# Editing a minibinder against a Shewanella chaperone

The target, a CesT family type III secretion system chaperone from Shewanella: MKLAEFKTHKTISNWLEQISQAIGIKLNLREDGHIELACSDKATITIEVSEEHGLVYFYSNLITLPHNSDNREPFYRRALELNAFNFATGGASISLDPRHDNITLTFVEKVTGMNADIFANLLNHFITLTIELIDNKALEPDSNISDKKHVNAFNRHHKII

The starting binder, 63 residues long: SKKEKYEKVEKELKAELKEAAKSPEAKEKARKRIDRILEKAEKEGLEVEALEAFYKLRLYLGN

Computed backbone of the complex, before any changes:
């Protein structure tokens, strides 16, 4: 029997159960190691467990790319620009998900060394960043920009956490 | 529209999260107001289960 195969899943399930009891809402990690946390019609945040690597992932769709691939380059450029200061994203990365043609926010960390409070704080930070990026439309190119002023204005008004 | 109704509800819920951060007393008041906001939205025909789960989670995590 390979007892370690379920150690990570059990740990994350226990922390989700603590949260479930505190808020009165059932948060069940599925047997496949996934749970989705929907936020109205704007975002779904996924928690995923990799038992093989002892990792927990948080990820969310920030924007769906235009169907016409010729219109996608400005979105790629914006995503790369936002990634340039990774410390401002708290260790999260902005990536392309080619399976769904989405730009995603992804965070990954080893479960070893975490506790329930650290897990909750990391999740809170990830949710907050996801919502700020979506509400501020950070991934959308400005159709009226012909120079660099818009990038500077964005930097003045926002600090991506 | 349904989208506009959701946006209005979310704006109110976000405001309550911001108030909740001010003190433990404000957090408890925000919890009660969030319940009322969700009850009103449900009576107006919105499906509130995801909103309830998400905003109660954020309140608990201390945003």
């Amino acid at each position: 029997m390979k007892l370690a195969e379920f150690k990570t899943h059990k740990t994350i399930s226990n922390w989700l159960e603590q949260i479930s009891q505190a808020i009165g809402i059932k948060l069940n990690l599925r047997e496949d190691g996934h749970i989705e946390l929907a936020c109205s019609d704007k975002a779904t945040i996924t928690i995923e467990v990799s038992e093989e690597h002892g990792l927990v992932y948080f990820y969310s769709n920030l924007i769906t790319l235009p169907h016409n691939s010729d219109n996608r380059e400005p979105f790629y450029r914006r995503a790369l620009e936002l990634n340039a200061f990774n410390f401002a994203t708290g260790g999260a990365s902005i990536s392309l998900d080619p399976r769904h043609d989405n730009i995603t926010l992804t965070f990954v960390e080893k479960v070893t060394g975490m506790n329930a409070d650290i897990f909750a704080n990391l999740l809170n930070h990830f949710i907050t960043l996801t919502i700020e990026l979506i509400d501020n439309k950070a991934l959308e190119p400005d159709s009226n920009i012909s120079d660099k002023k818009h990038v500077n204005a964005f930097n003045r008004h926002h600090k991506i956490i | 529209s349904k989208k506009e109704k959701y946006e209005k509800v979310e704006k109110e819920l976000k405001a309550e999260l911001k108030e909740a951060a001010k003190s433990p007393e404000a957090k408890e008041k925000a919890r009660k107001r969030i319940d009322r906001i969700l009850e009103k939205a449900e009576k107006e025909g919105l499906e509130v289960e995801a909103l309830e789960a998400f905003y109660k989670l954020r309140l608990y995590l201390g945003n």

The target's site combined hydrophobic helix residues (Ile19, Ala22, Ile23, Ala120, Leu123, Ile127, Ile131) with a strand and loop running from Leu37 to Lys42, and the acidic Glu132 and Asp135. The binder approached it with helices 1 and 3.

All structures and outcomes here were computed, by predicting each complex and assessing its interface, and none was measured. Each candidate was compared with the parent sequence, meaning the best design up to that point. Residues belong to the binder unless assigned to the target.

## Lysine 3 to tyrosine, leucine 57 to methionine

Lys3 in helix 1 had no stable contact, while Leu57 in helix 3 rested on the target's Ile127. With both edits, the binder was predicted to fall far short of the parent sequence. No reliable pose emerged, so neither edit could be singled out.

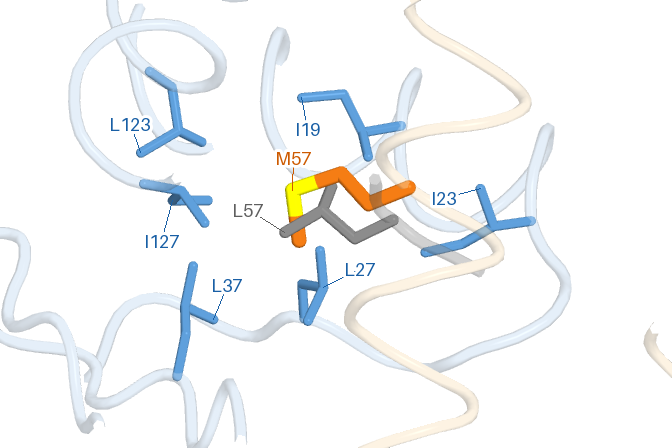
Leucine 57 to methionine near the target's Ile23 and Ile127, with the old side chain gray, the new one orange and target residues blue. Each close-up shows one of several predicted models, with close polar atoms joined by dashes; the text follows the consensus of the predictions, so the two can differ.

## Leucine 57 to tryptophan, arginine 58 to isoleucine

Both original residues lay against the target's Ile127. Predicted affinity dropped sharply after these edits, and the binder's placement was uncertain. Tryptophan may have been too bulky, or branched isoleucine awkward in the helix.

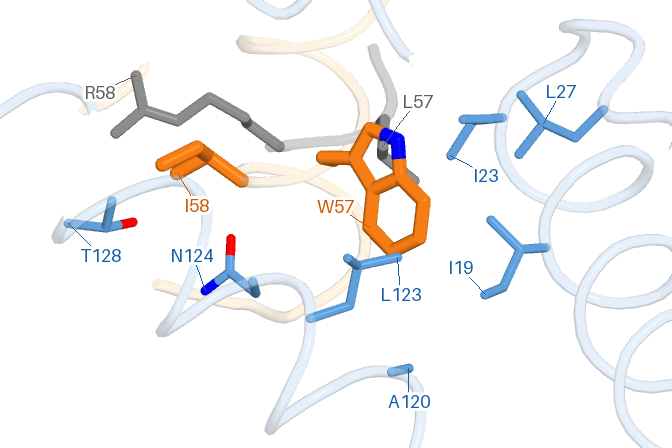
Leucine 57 to tryptophan and arginine 58 to isoleucine near the target's Ile23, Leu123 and Asn124.

## Glutamate 10 to arginine

Glu10 in helix 1 sat near a like charge, the target's Asp41. Given arginine, the binder was expected to bind less well. Although the edit removed an apparent repulsion, it yielded no dependable pose to explain the loss.

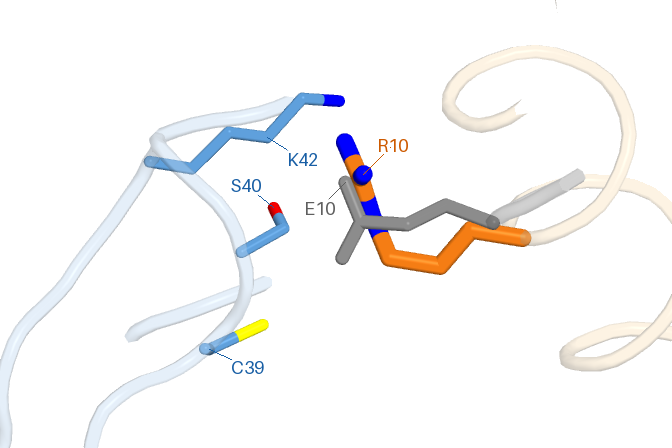
Glutamate 10 to arginine, overlaid on the earlier pose, near the target's Ser40 and Lys42.

## Leucine 51 to valine, phenylalanine 54 to glutamate

In helix 3, Leu51 touched the target's Ser40, and Phe54 its Cys39, Ile127 and Ile131. With these edits in place, the modelled target was engaged about as well as before, and the parent sequence was retained. Val51 lost contact, while Glu54 stayed on the target's Cys39 and hydrogen-bonded to its Ser40 backbone. That bond may have offset the lost hydrophobic packing.

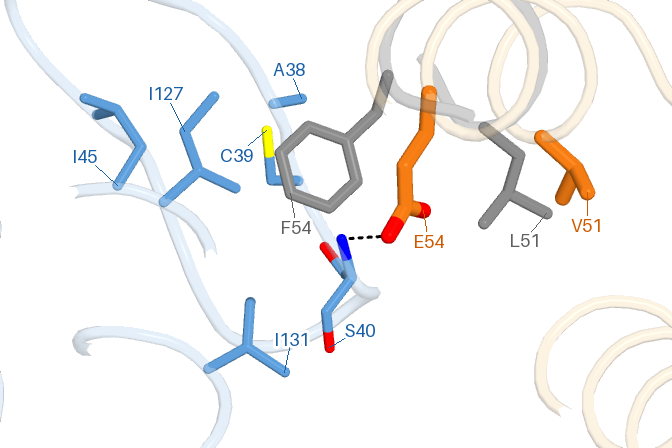
Leucine 51 to valine and phenylalanine 54 to glutamate near the target's Cys39, Ser40 and Ile127.

## Glutamate 52 to tyrosine

Glu52 in helix 3 only grazed the target's Ile25. The tyrosine candidate was predicted to underperform the parent sequence by a wide margin. It had no trustworthy pose, and so marginal a contact offered little explanation.

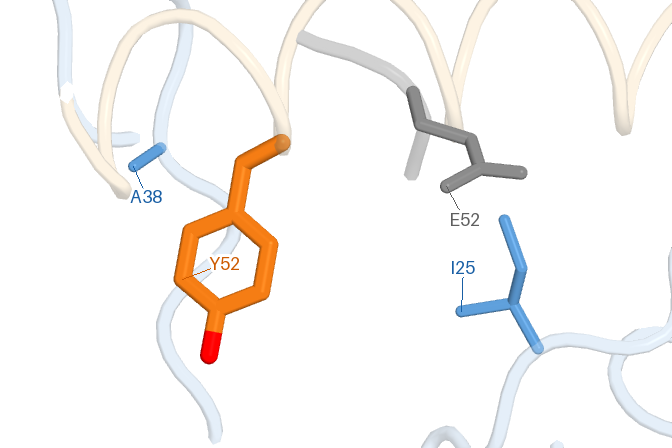
Glutamate 52 to tyrosine, overlaid on the earlier pose, near the target's Ile25 and Ala38.

## Alanine 50 to glutamate, arginine 58 to methionine

Ala50 in helix 3 met the target's Ala38, and Arg58 its Ile127. Computed affinity increased, making this candidate the parent sequence. Both new residues kept those partners, though Lys56 left the target's Ile25. Uncharged, flexible methionine plausibly suited an isoleucine surface better than arginine, but neither edit was tested alone.

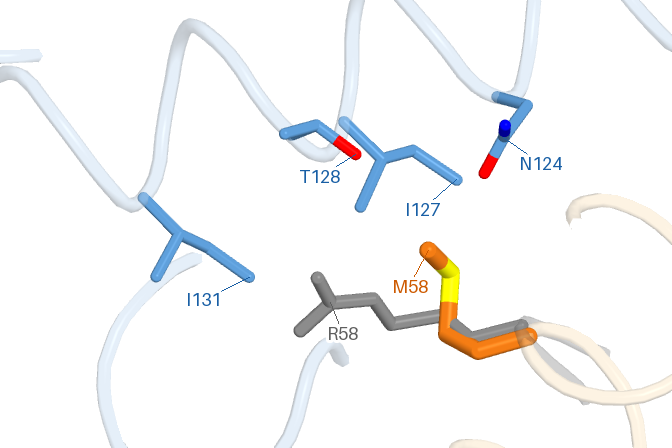
Arginine 58 to methionine near the target's Ile127 and Ile131.

## Glutamate 10 to arginine, with Glu50 and Met58 present

Glu10 now hydrogen-bonded to the target's Ser40, still close to its Asp41. Given arginine, the binder was expected to bind much the same, and the edit was not kept. Arg10 lost the hydrogen bond and approached the target's Lys42, apparently trading one repulsion for another.

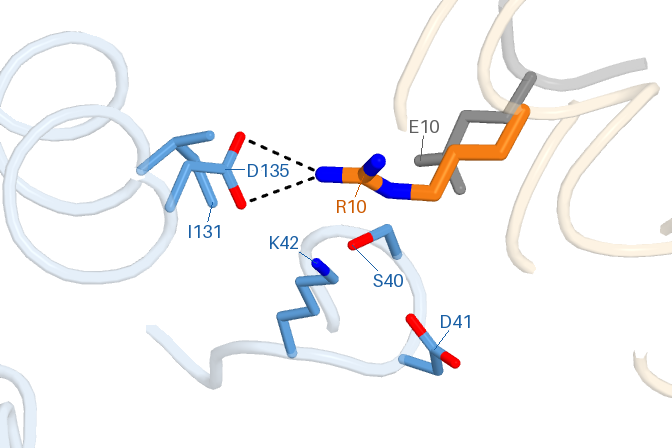
Glutamate 10 to arginine near the target's Ser40, Asp41 and Lys42.

## Leucine 57 to tyrosine, tyrosine 60 to leucine

Leu57 now leaned on the target's Ile23, while Tyr60 in helix 3 covered its Ile19, Ala22 and Ile23. With the two exchanged, predicted engagement was far weaker, and no convincing pose formed. Side-chain shape and placement probably mattered here, since the overall composition was unchanged.

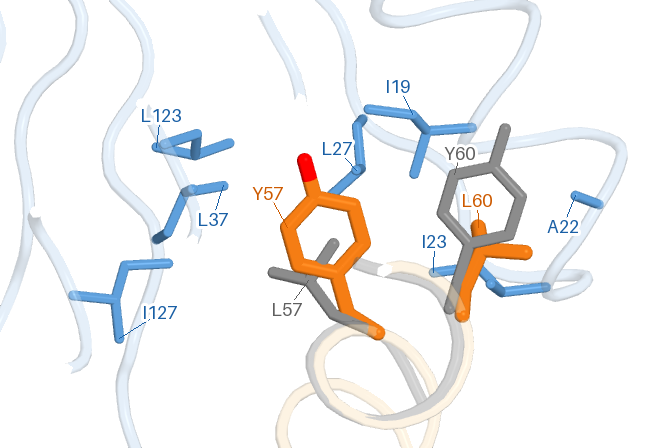
Leucine 57 to tyrosine and tyrosine 60 to leucine, overlaid on the earlier pose, near the target's Ile19, Ala22 and Ile23.

## Phenylalanine 54 to tryptophan, leucine 61 to asparagine

Phe54 contacted the target's Cys39, Ser40, Ile127 and Ile131, and Leu61 in helix 3 its Ala120, Leu123 and Asn124. This candidate was predicted to trail the parent sequence badly. Trp54 kept only the target's Cys39 and Ile131, and Asn61 merely brushed its Asp117. New contacts from Tyr6 and Leu57 apparently could not make up for the lost packing.

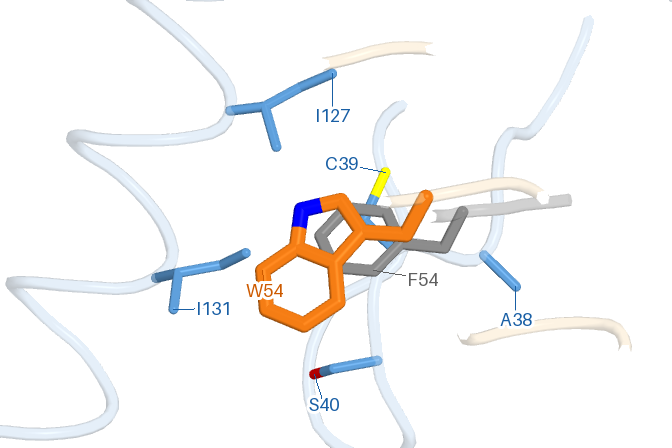
Phenylalanine 54 to tryptophan near the target's Cys39, Ile127 and Ile131.

## Lysine 5 to glutamate, glutamate 10 to arginine

Lys5 in helix 1 had no lasting contact, while Glu10 bonded to the target's Ser40 near its Asp41. Predicted affinity rose, and this pair entered the parent sequence. Arg10 lay against the target's Ser40 and Lys42 and formed a salt bridge with its Asp135. Glu7 paired with the target's Lys42, despite nearing its Asp135, and Tyr6 reached its Asp41.

Glu5 made no stable contact, yet arginine alone had not helped. The edit at position 5 may therefore have helped seat helix 1 indirectly.

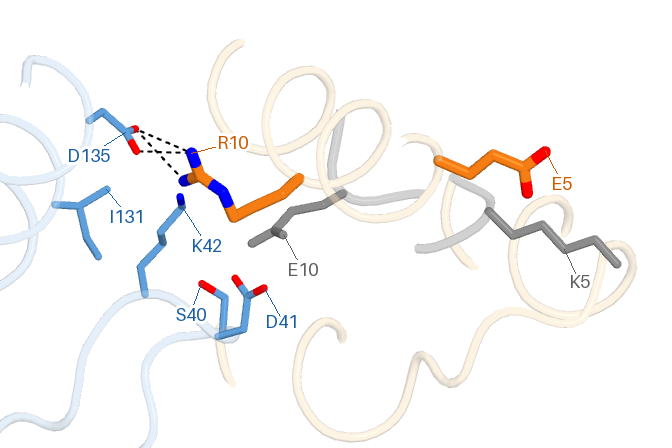
Lysine 5 to glutamate and glutamate 10 to arginine, with the target's Ser40, Lys42 and Asp135.

## Glutamate 7 to aspartate, leucine 61 to aspartate

Glu7 bridged to the target's Lys42, near its Asp41 and Asp135, while Leu61 nestled against its Ala120, Leu123 and Asn124. Given both aspartates, the binder was expected to bind far worse. No credible pose remained. A shorter acid may have missed the lysine, and charge at position 61 probably suited that largely hydrophobic patch poorly.

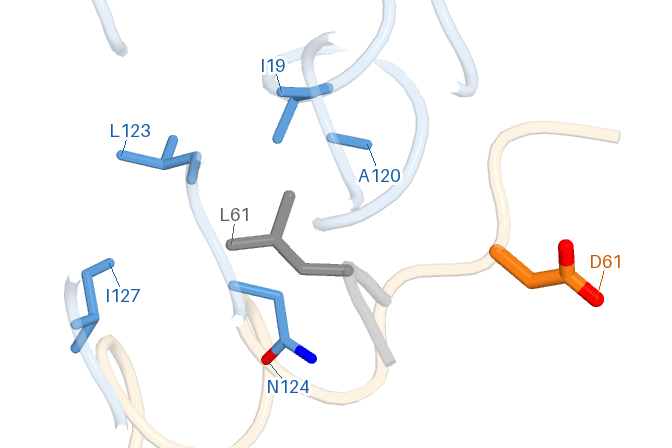
Leucine 61 to aspartate, overlaid on the earlier pose, near the target's Ala120, Leu123 and Asn124.

## Glycine 62 to leucine

Gly62, ending helix 3, skimmed the target's Asn124. With leucine in place, the modelled target was engaged much less well. Leu62 found no steady partner, the pose shifted, and Arg10 lost its packing against the target's Ser40 and Lys42. Glycine's small size or backbone freedom may have suited the helix end.

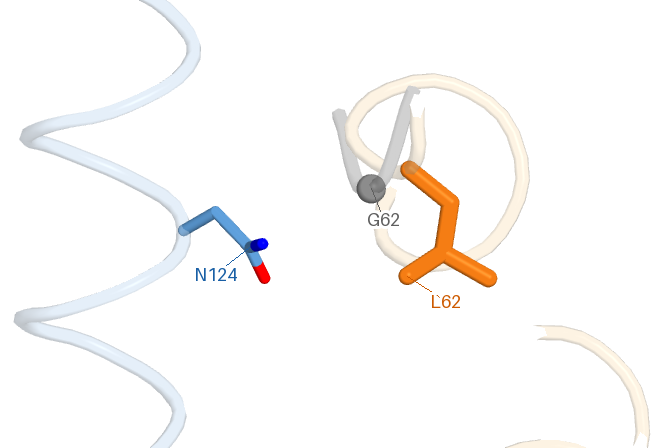
Glycine 62 to leucine near the target's Asn124.

## Glutamate 50 to lysine, phenylalanine 54 to leucine

Glu50 rested on the target's Ala38, and Phe54 on its Cys39 and Ile127. The edited binder was predicted to perform far below the parent sequence. It adopted a different pose, with Lys50 salt-bridged to the target's Asp117 and Leu54 on its Ala22 and Ile23. Reversed charge or a smaller side chain could have unsettled the original arrangement.

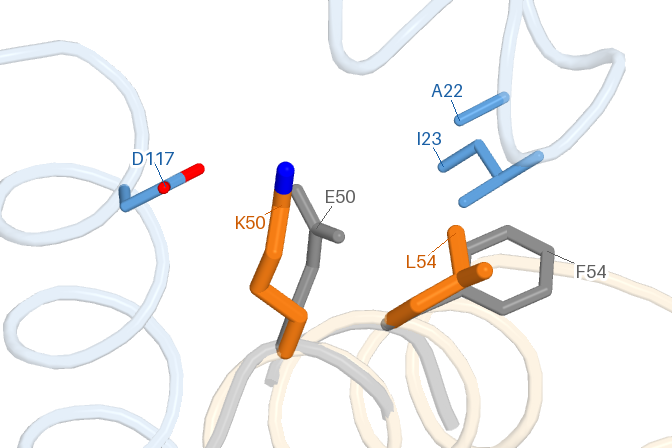
Glutamate 50 to lysine and phenylalanine 54 to leucine, with the old binder overlaid on the new pose, near the target's Ala22, Ile23 and Asp117.

## Phenylalanine 54 to isoleucine, tyrosine 60 to phenylalanine

Phe54 touched the target's Cys39 and Ile127, and Tyr60 its Ile19, Ala22 and Ile23. Computed affinity fell steeply. Both replacements kept those partners, Ile54 added the target's Leu37, and Met58 reached its Ile131. However, Tyr6 and Glu7 lost their hold on the target's Asp41 and Lys42, suggesting that repacking helix 3 had disturbed helix 1.

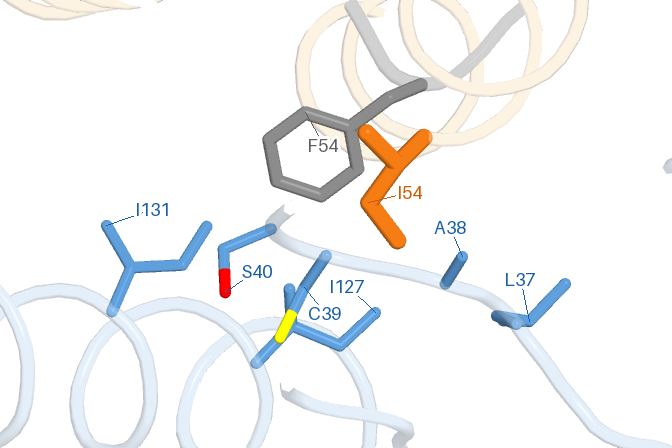
Phenylalanine 54 to isoleucine near the target's Leu37, Cys39 and Ile127.

## Glutamate 47 to aspartate

Glu47 lay in a loop without stable target contact. Given aspartate, the binder was expected to bind worse. Asp47 also stayed clear, but Glu7 lost its bridge to the target's Lys42 and Arg10 left its Ser40. The loop may have influenced how the helices were presented.

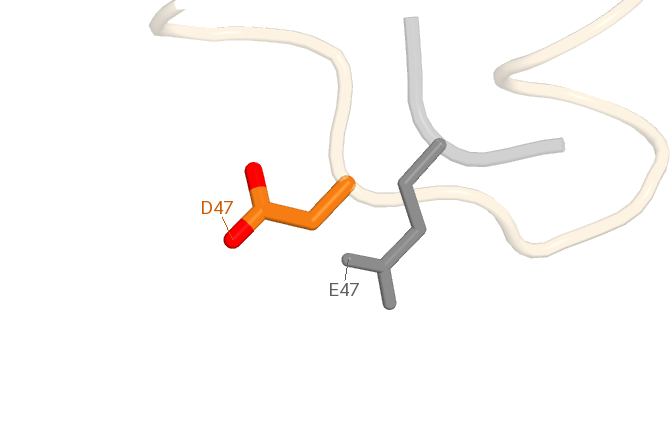
Glutamate 47 to aspartate, with no target residue close enough to draw.

## Leucine 13 to threonine

Leu13 in helix 1 had no persistent target contact. With threonine in place, the target was predicted to be engaged better, and the edit was kept. Thr13 made no steady contact either, but neighboring Lys14 now lay against the target's Ile131. The smaller residue perhaps let the helix settle differently.

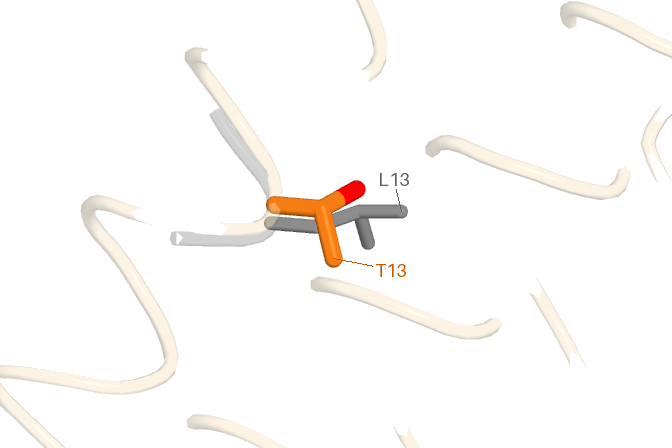
Leucine 13 to threonine, with no target residue close enough to draw.

## The final design and what the target favored

The best design overall: SKKEEYEKVRKETKAELKEAAKSPEAKEKARKRIDRILEKAEKEGLEVEELEAFYKLMLYLGN

It carried lysine 5 to glutamate, glutamate 10 to arginine, leucine 13 to threonine, alanine 50 to glutamate and arginine 58 to methionine. It was predicted to bind far better than the starting binder, with a confidently modelled interface.

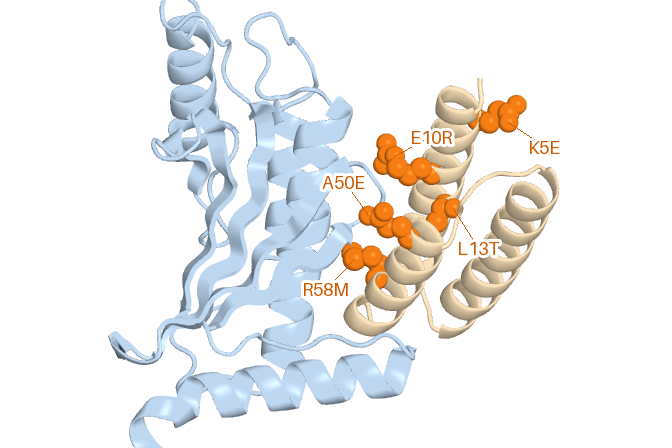
The final complex, with the target pale blue, the binder pale orange and side chains that differ from the start as orange spheres.

The predictions favored a mostly hydrophobic face on helix 3. Phe54 and Met58 shared the target's Ile127, Leu57 and Tyr60 covered the area around its Ile23, and Leu61 met its Ala120, Leu123 and Asn124. At the edges, Ala53 touched the target's Ile25 and Glu50 its Ser40. Position 54 also tolerated a hydrogen-bonding glutamate in an early paired edit.

On helix 1, the predictions favored long, complementary charged side chains: Glu7 for the target's Lys42, Arg10 and Lys14 for its Asp135, and Lys14 and Lys18 for its Glu132. Arg10 came with a gain only alongside Glu5, and Thr13 helped without a direct contact.

The predictions argued against replacing Leu57, making position 61 polar, or putting tryptophan, leucine or isoleucine at 54, although all that evidence came from paired edits. Tyr52, Leu62 and Asp47 each lowered predicted binding alone, so even positions with little or no target contact called for care.